# Designing a minibinder for the FMN reductase RutF

The binder covers a patch of its target made of short helical stretches, their adjoining loops and a neighbouring pair of strands. Methionine, leucine and aromatic side chains lie here among charged and polar ones. The target is the FMN reductase (NADH) RutF from Alphaproteobacteria, possibly a single domain of it. All structures and outcomes here come from a structural model, so they are plausible predictions that no measurement has confirmed.

Target sequence: MSAQSETMIEETPAQLLAHVSKEAFRGGMARLAGAVNIVTTDGASGRAGFTASAVCSVTDSPPTLLVCINRASSAAPAFLENDVLCVNTVGPDHQDLAMLFGGKTPMASRFEQADWAAGKTGAPVLDGAVVSFDCTVSQRTVVGTHEVIFAEVVGVVENDQASASAYWGRKFHELKN

Starting binder: MLTEEERREFEELARALEEEAKKGGKSARIQLLIVEDILNDGDFDEYEFEFNVSGYSGEERELMERFQRLLRKAKERR

Modelled complex:
Amino acid sequence: MSAQSETMIEETPAQLLAHVSKEAFRGGMARLAGAVNIVTTDGASGRAGFTASAVCSVTDSPPTLLVCINRASSAAPAFLENDVLCVNTVGPDHQDLAMLFGGKTPMASRFEQADWAAGKTGAPVLDGAVVSFDCTVSQRTVVGTHEVIFAEVVGVVENDQASASAYWGRKFHELKN
Amino acid sequence: MLTEEERREFEELARALEEEAKKGGKSARIQLLIVEDILNDGDFDEYEFEFNVSGYSGEERELMERFQRLLRKAKERR
Repeated sequence: MSAQSETMIEETPAQLLAHVSKEAFRGGMARLAGAVNIVTTDGASGRAGFTASAVCSVTDSPPTLLVCINRASSAAPAFLENDVLCVNTVGPDHQDLAMLFGGKTPMASRFEQADWAAGKTGAPVLDGAVVSFDCTVSQRTVVGTHEVIFAEVVGVVENDQASASAYWGRKFHELKN
Repeated sequence: MLTEEERREFEELARALEEEAKKGGKSARIQLLIVEDILNDGDFDEYEFEFNVSGYSGEERELMERFQRLLRKAKERR
């Protein structure tokens, strides 16, 4: 008989190190400067959007990024069903819009506050964003309270006139070139 | 979880934002929607950002600063 089952069930390896507190983690992440994005979708579950800093390039072969969404977000049902998304990186002129998309205001009211065009995928592209990445979803993975959504980039729109922002210390900082 | 005083302060801010929005203030209109969300829900932990007011002036800057002060106070009480 295999002792592996009994060992794996009854005994664990040496205890895992304790996780940091939520406060320590959030404090540390606030010092990791990053962009602020409004991530949008449209499709069978309708139009939705949310504000995210958890966006990352994954690979360029094929061009792939990821975004993370809280599964409790009012936007989550649409992002879990629809197979397209757009990552709209925002600058200083959209700080208020980014804050709006981070709350619970009804989706129609959020989208009324800016100009949007349908991308190649149908996902809403923000007019005046620093850059927009129009994407098709390739896979999704649950991690704790969040879903990590991997998406392949099929369009890029850059705005030469927009100033970039860095989010650091819970504030927007304008980056000038 | 707003206290009665916090609710009054946000209601006063909402009225000032509404007046500025009527004058065509786009940011004031957006801020008003956010304040209305806070007043309806009372939960402001989801609003993680602080505005960078350096590019604003006049009434909109003053309203953004007031909004930030009220949010900071409410978050610190918690």

The 78-residue binder lays its second helix along target D96, L100, K104 and Q113, and the following loop reaches across target M99 to Y167 and F172. Each trial makes substitutions in the current lead, the best binder so far.

## 1. What do I30R, I34L, D37Q and F49I do together?

They are predicted to impair binding, so the starting design remains the current lead. Binder R30 adds a salt bridge to target D96, Q37 adds hydrogen bonds to target T105, and L34 keeps the old contacts. However, I49 no longer reaches target V36, T51 or A98. The new polar bonds may not repay the cost of shedding water, but no single substitution can be blamed.

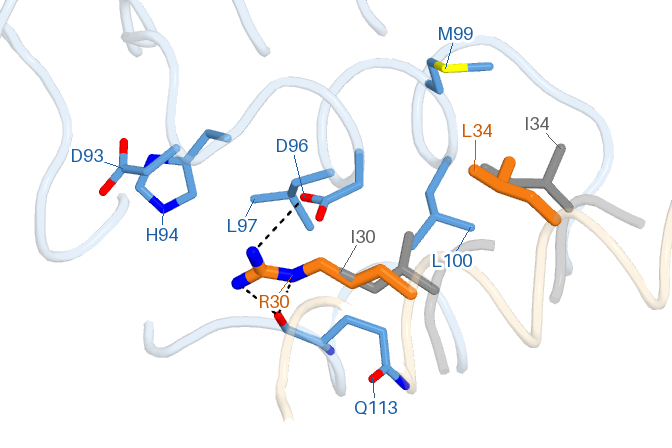
I30R and I34L near target D96, M99, L100 and Q113, with old side chains gray, new ones orange and target residues blue. Dashes in these pictures mark polar contacts in a single prediction; the discussion ignores those that don't recur across predictions.

## 2. How does the binder fare with R29A, I30Y, E46D and N52D?

It is far less likely to bind, by the model. Binder N52 hydrogen-bonds to target Q95 and F172, whereas D52 only grazes them, and binder D37 loses its hydrogen bond to target K104. These losses may outweigh gains such as a bond from Y30 to the backbone of target Q113. Positions 29 and 46 make little contact either way.

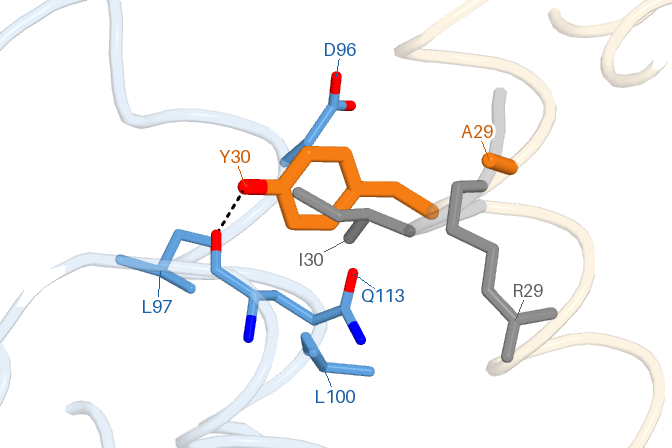
I30Y and R29A beside target D96, L97, L100 and Q113.

## 3. What happens with F49Y alone?

Predicted binding is about the same, and F49 stays. The tyrosine keeps target V36, T51, Y167 and F172 as neighbours but loses A98 and M99. Elsewhere, binder D43 gains a salt bridge to target K104, which may compensate.

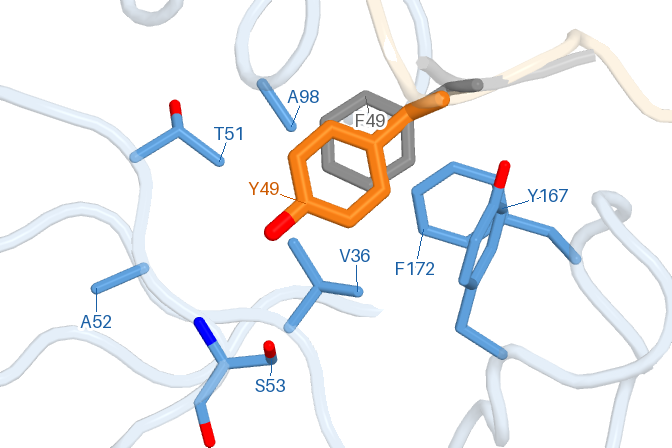
F49Y among target V36, T51, Y167 and F172.

## 4. What comes of D41G, E48N, F49V and F51L?

The model finds binding about as likely as before, and the current lead stands. Salt bridges to target K104 and R170 disappear. The smaller V49 still touches target Y167 and F172, and L51 still touches target Q95 and M99, suggesting that neither position requires an aromatic ring.

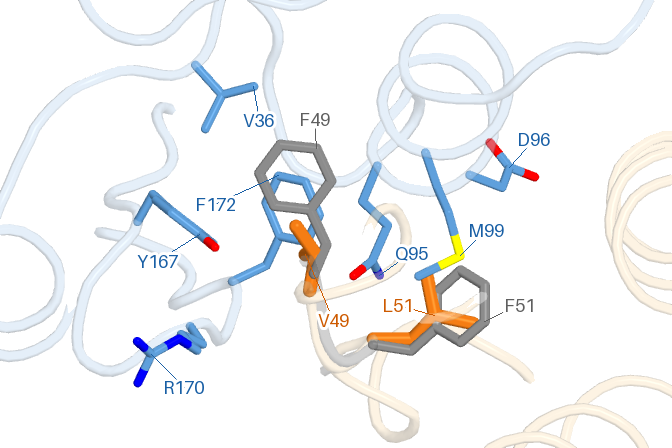
F49V and F51L near target Q95, M99, Y167 and F172.

## 5. How do I30M, Y47H and Y56F affect binding?

They are predicted to impair it greatly. Binder M30 loses contact with target L100, H47 loses target G103, and F56 keeps only a faint contact with target Q95. Thinner packing in several places probably adds up.

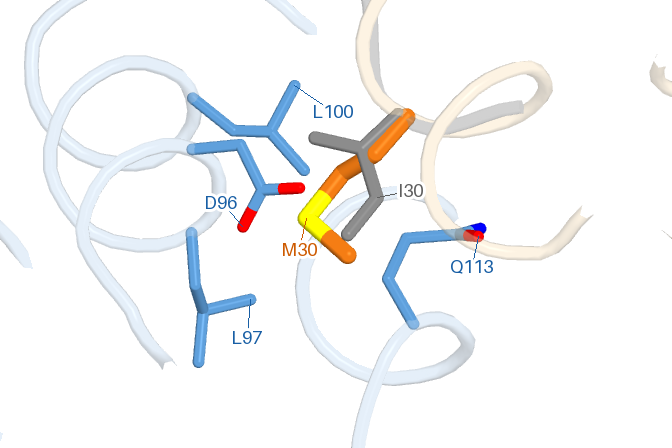
I30M beside target D96, L97, L100 and Q113.

## 6. What does E46D do by itself?

It is predicted to improve binding, and this design becomes the current lead. Binder E46 only skims the target loop, whereas D46 rests against target G103 and forms a salt bridge with K104. Binder D43 also pairs with that lysine. Aspartate has the same charge on a shorter arm, so the benefit probably comes from placement. In trial 2, among other substitutions, D46 does not engage the loop this way.

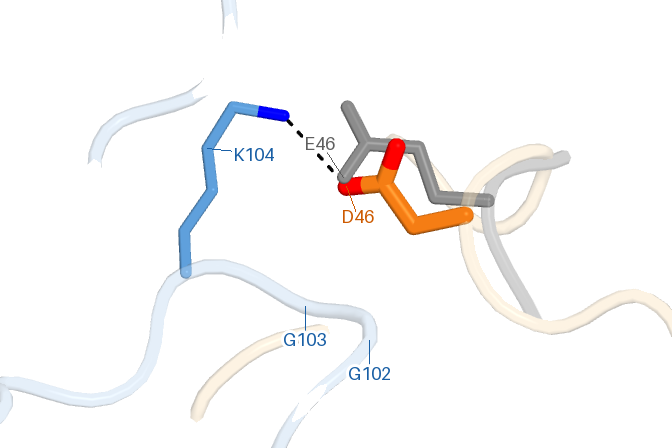
E46D next to target G102, G103 and K104.

## 7. What follows from L33E, F49M and Y56E?

By the model, binding becomes far less likely. Binder L33 lies against target L100, T105 and Q113, but E33 hardly meets them, plausibly because a carboxylate is a poor partner for leucine. E56 has no lasting contact, and M49 trades target M99 for V36. Binder D37 and D41 also release target K104.

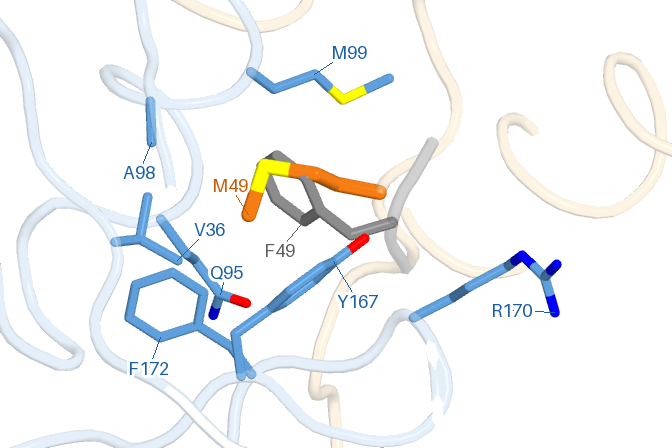
F49M among target V36, A98, M99, Y167 and F172.

## 8. What is the effect of S27D, I30V and Y47P?

The set is predicted to impair binding severely. Binder S27 hydrogen-bonds to target D96, whereas D27 puts a negative charge beside that acid and probably repels it. P47 gives up the tyrosine's contacts with target M99 and G103, and binder D43 and D46 lose their salt bridges to target K104. V30 drops target L97.

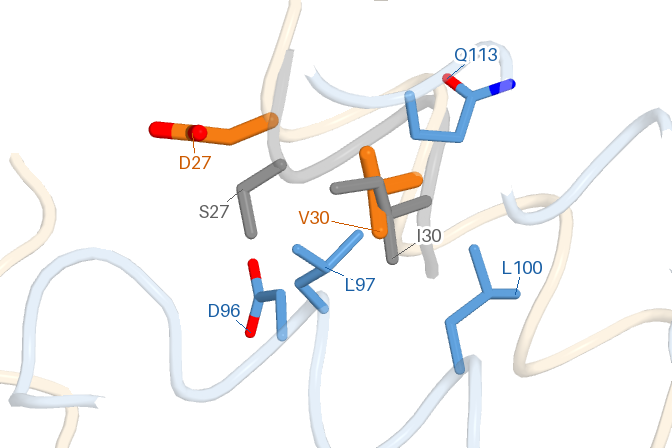
I30V and S27D near target D96, L97, L100 and Q113.

## 9. Where does R29K leave the design?

It is about as likely to bind, by the model, so R29 stays. Both side chains are long and positive, and both merely brush target Q113.

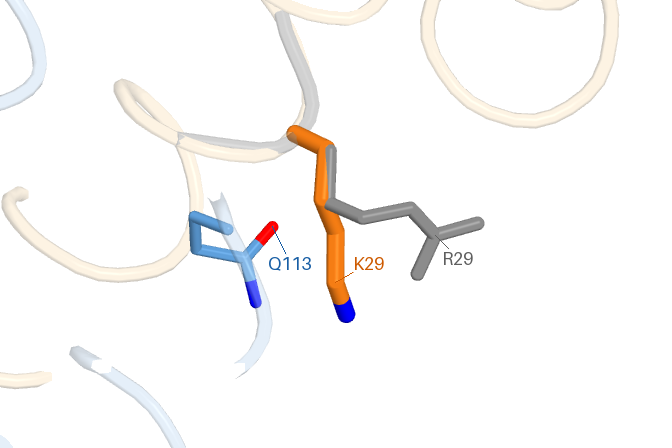
R29K beside target Q113.

## 10. How does the binder respond to S27H, F51L and Q68N?

It becomes more likely to bind, by the model, and all three substitutions enter the current lead. Binder H27 preserves the hydrogen bond to target D96, L51 covers target Q95, D96 and M99 as the phenylalanine does, and N68 makes no lasting target contact. Binder Y56 now settles against target Q95. The loop may fit more closely, but such similar contacts explain little of the gain.

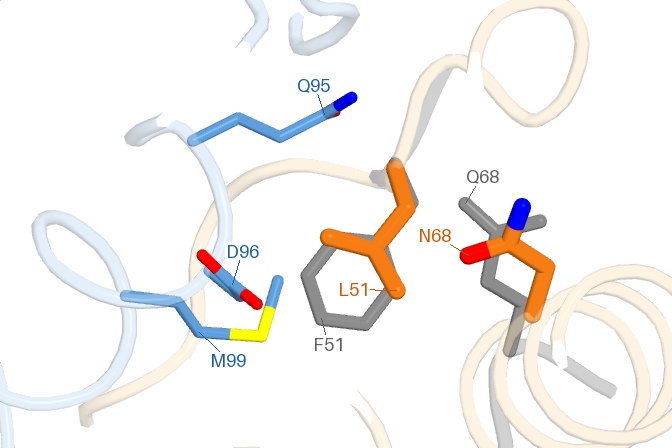
F51L and Q68N, shown with target Q95, D96 and M99.

## 11. What does E48Q do?

It leaves predicted binding essentially unchanged and is not kept. Binder E48 now lies only loosely against target Y167 and R170. Q48 gains a backbone hydrogen bond to that tyrosine without evident benefit, and the negative charge appears dispensable.

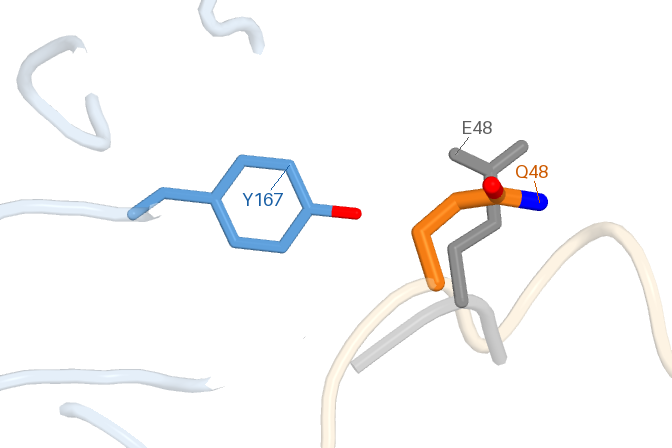
E48Q next to target Y167.

## 12. What happens with D37Y, D46K, E48D and E50Q?

Together they are predicted to impair binding sharply. Binder Y37 loses the hydrogen bond to the backbone of target K104, and K46 replaces a salt bridge to that lysine with a like charge. D48 pairs with target R170, while Q50 retains its backbone bond there. The weakened hold on the lysine loop is a likely cause.

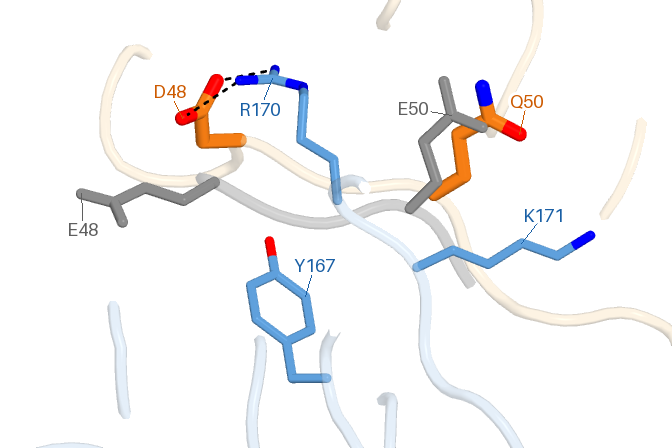
E50Q and E48D near target Y167, R170 and K171.

## 13. How do I34T, D41E, Y47S and Y56N play out?

The design is less likely to bind, by the model. Binder T34 loses target L100, and N56 loses target Q95. S47 hydrogen-bonds to the backbone of target G102 but no longer covers M99, while binder positions 41 and 46 lose their salt bridges to target K104. Small polar groups seem poor replacements for the larger packing surfaces.

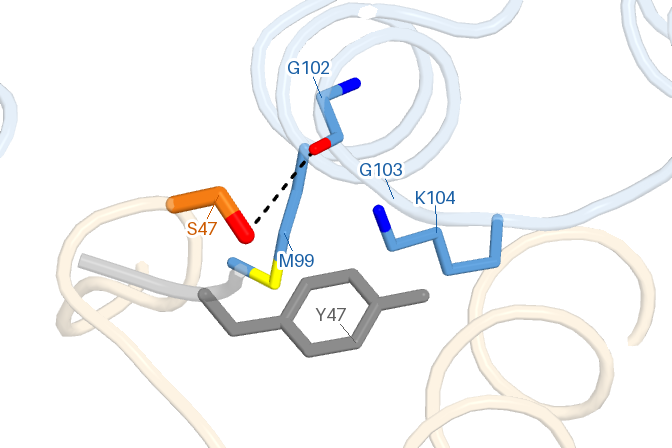
Y47S beside target M99, G102, G103 and K104.

## 14. What results from R29K, F49V and K73R?

Predicted binding holds steady, and the current lead is retained. Binder V49 leaves target M99 but reaches K171 and F172, and binder E50 gains a backbone hydrogen bond to target F172. These changes may cancel. K29 and R73 have little or no target contact.

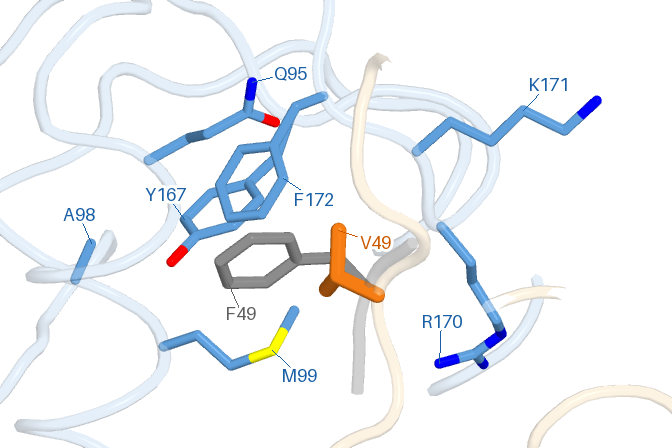
F49V among target M99, Y167, R170, K171 and F172.

## 15. What do D37F, Y47F, F49H and L51F do?

They make binding much less likely, by the model. Binder F37 cannot hydrogen-bond to the backbone of target K104 as aspartate does. Binder D46 also slips from target G103, and Y56 from target Q95. F47 and F51 keep their partners, and H49 gains a hydrogen bond to target Y167, apparently too little to offset the losses.

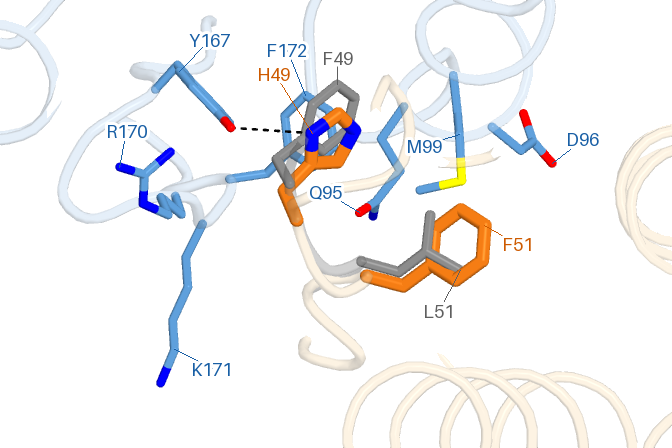
F49H and L51F near target Q95, M99, Y167 and F172.

## 16. How does the design fare with R29H, F49Y and L51F?

This combination is predicted to impair binding. Binder Y49 loses target M99, while H29 remains peripheral. F51 keeps the leucine's partners, but binder Y56 again leaves target Q95. Together with trials 10 and 15, this suggests that leucine at 51 helps Y56 settle, although no trial isolates the effect.

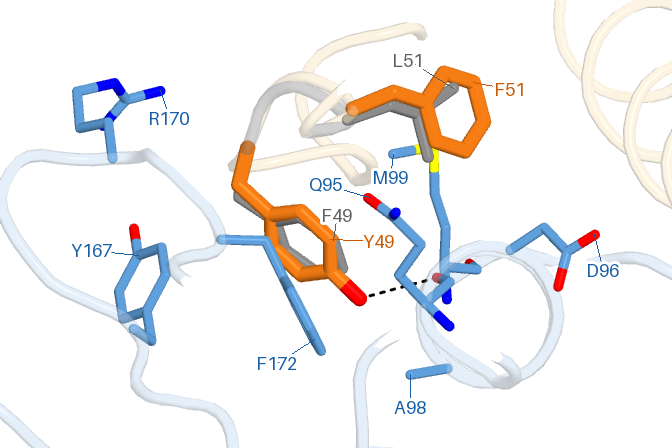
F49Y and L51F near target Q95, D96, M99, Y167 and R170.

## 17. What comes of I30L, E50R and Y56F?

The model makes this binder far less likely to bind. R50 retains the backbone bond to target R170 but brings a positive charge close to target K171. F56, lacking the hydroxyl, only grazes target Q95, while L30 adds contact with target L97. Repulsion and a looser loop are plausible causes, though leucine's different shape may also matter.

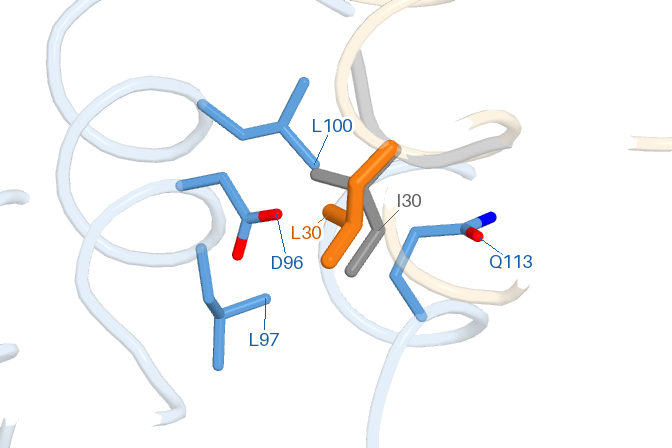
I30L beside target D96, L97, L100 and Q113.

## 18. What is the effect of D41Y, E48N, F49V and G55A?

They are predicted to improve binding, and all four join the current lead. Binder Y41 lies against target K104 in place of a salt bridge, A55 adds contact with target P92, and N48 stays marginal. V49 reaches target K171 and F172 while keeping M99, unlike in trial 14. Binder E50 gains a hydrogen bond to the backbone of target F172 as N52 loses its own. Broader packing may explain the gain, which belongs to the whole set.

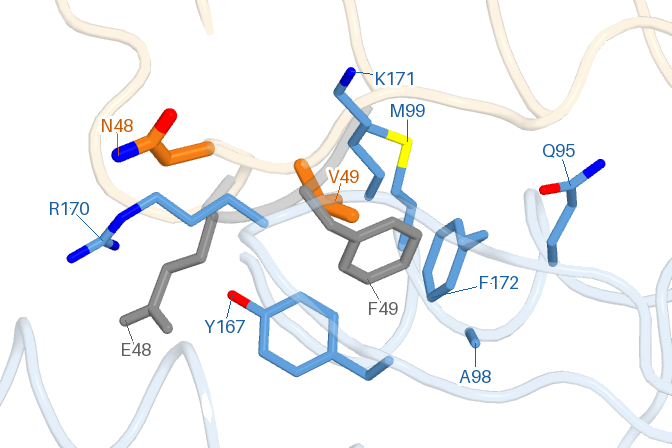
F49V and E48N among target M99, Y167, R170, K171 and F172.

## The resulting design

The best design overall is that of trial 18, which is far more likely to bind than the start, by the model. It carries S27H, D41Y, E46D, E48N, F49V, F51L, G55A and Q68N.

Final binder: MLTEEERREFEELARALEEEAKKGGKHARIQLLIVEDILNYGDFDDYNVELNVSAYSGEERELMERFNRLLRKAKERR

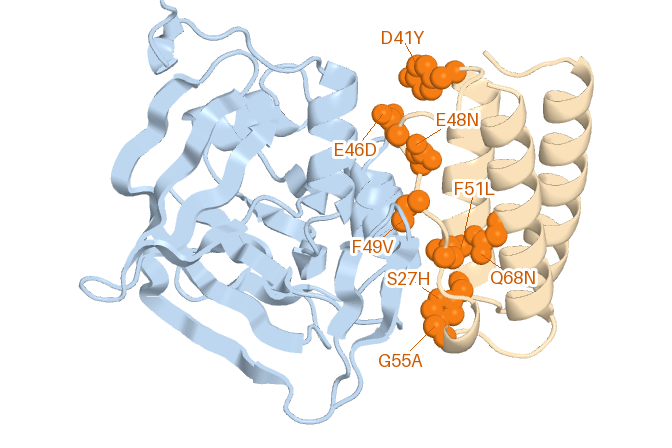
The whole final complex, with the target pale blue, the binder pale orange and side chains that differ from the start as orange spheres.

## What this target wants from a binder

The predictions favor a nonpolar cover over target L97, M99 and L100, supplied by binder I30, L33, I34, Y47 and L51, with Y56 against target Q95 and D96. Every trial that replaces I30, L33, I34, Y47 or Y56 fares worse, though always with other substitutions present. Binder position 49 accepts an aromatic ring or valine against the target strands, and alanine at 55 offers a small contact with target P92.

Around this centre, the model favors well-placed polar groups: a hydrogen-bonding side chain such as histidine at binder 27 for target D96, aspartate at 37 for the backbone of target K104, and aspartate at 46 for that lysine's charge. The last is the only gain traced to a single substitution. Binder 41 can meet the same lysine with a tyrosine ring. The backbone of binder E50 pairs with target R170 and F172, and binder N52 bridges target Q95 and F172, whereas positions 29 and 48 appear to tolerate conservative changes.

The predictions argue against an acid facing target D96, a positive charge facing target K104 or K171, and charged or small polar side chains in place of those covering target M99 and L100. An added hydrogen bond or salt bridge is not enough by itself to signal better predicted binding, especially when existing contacts are lost along the way.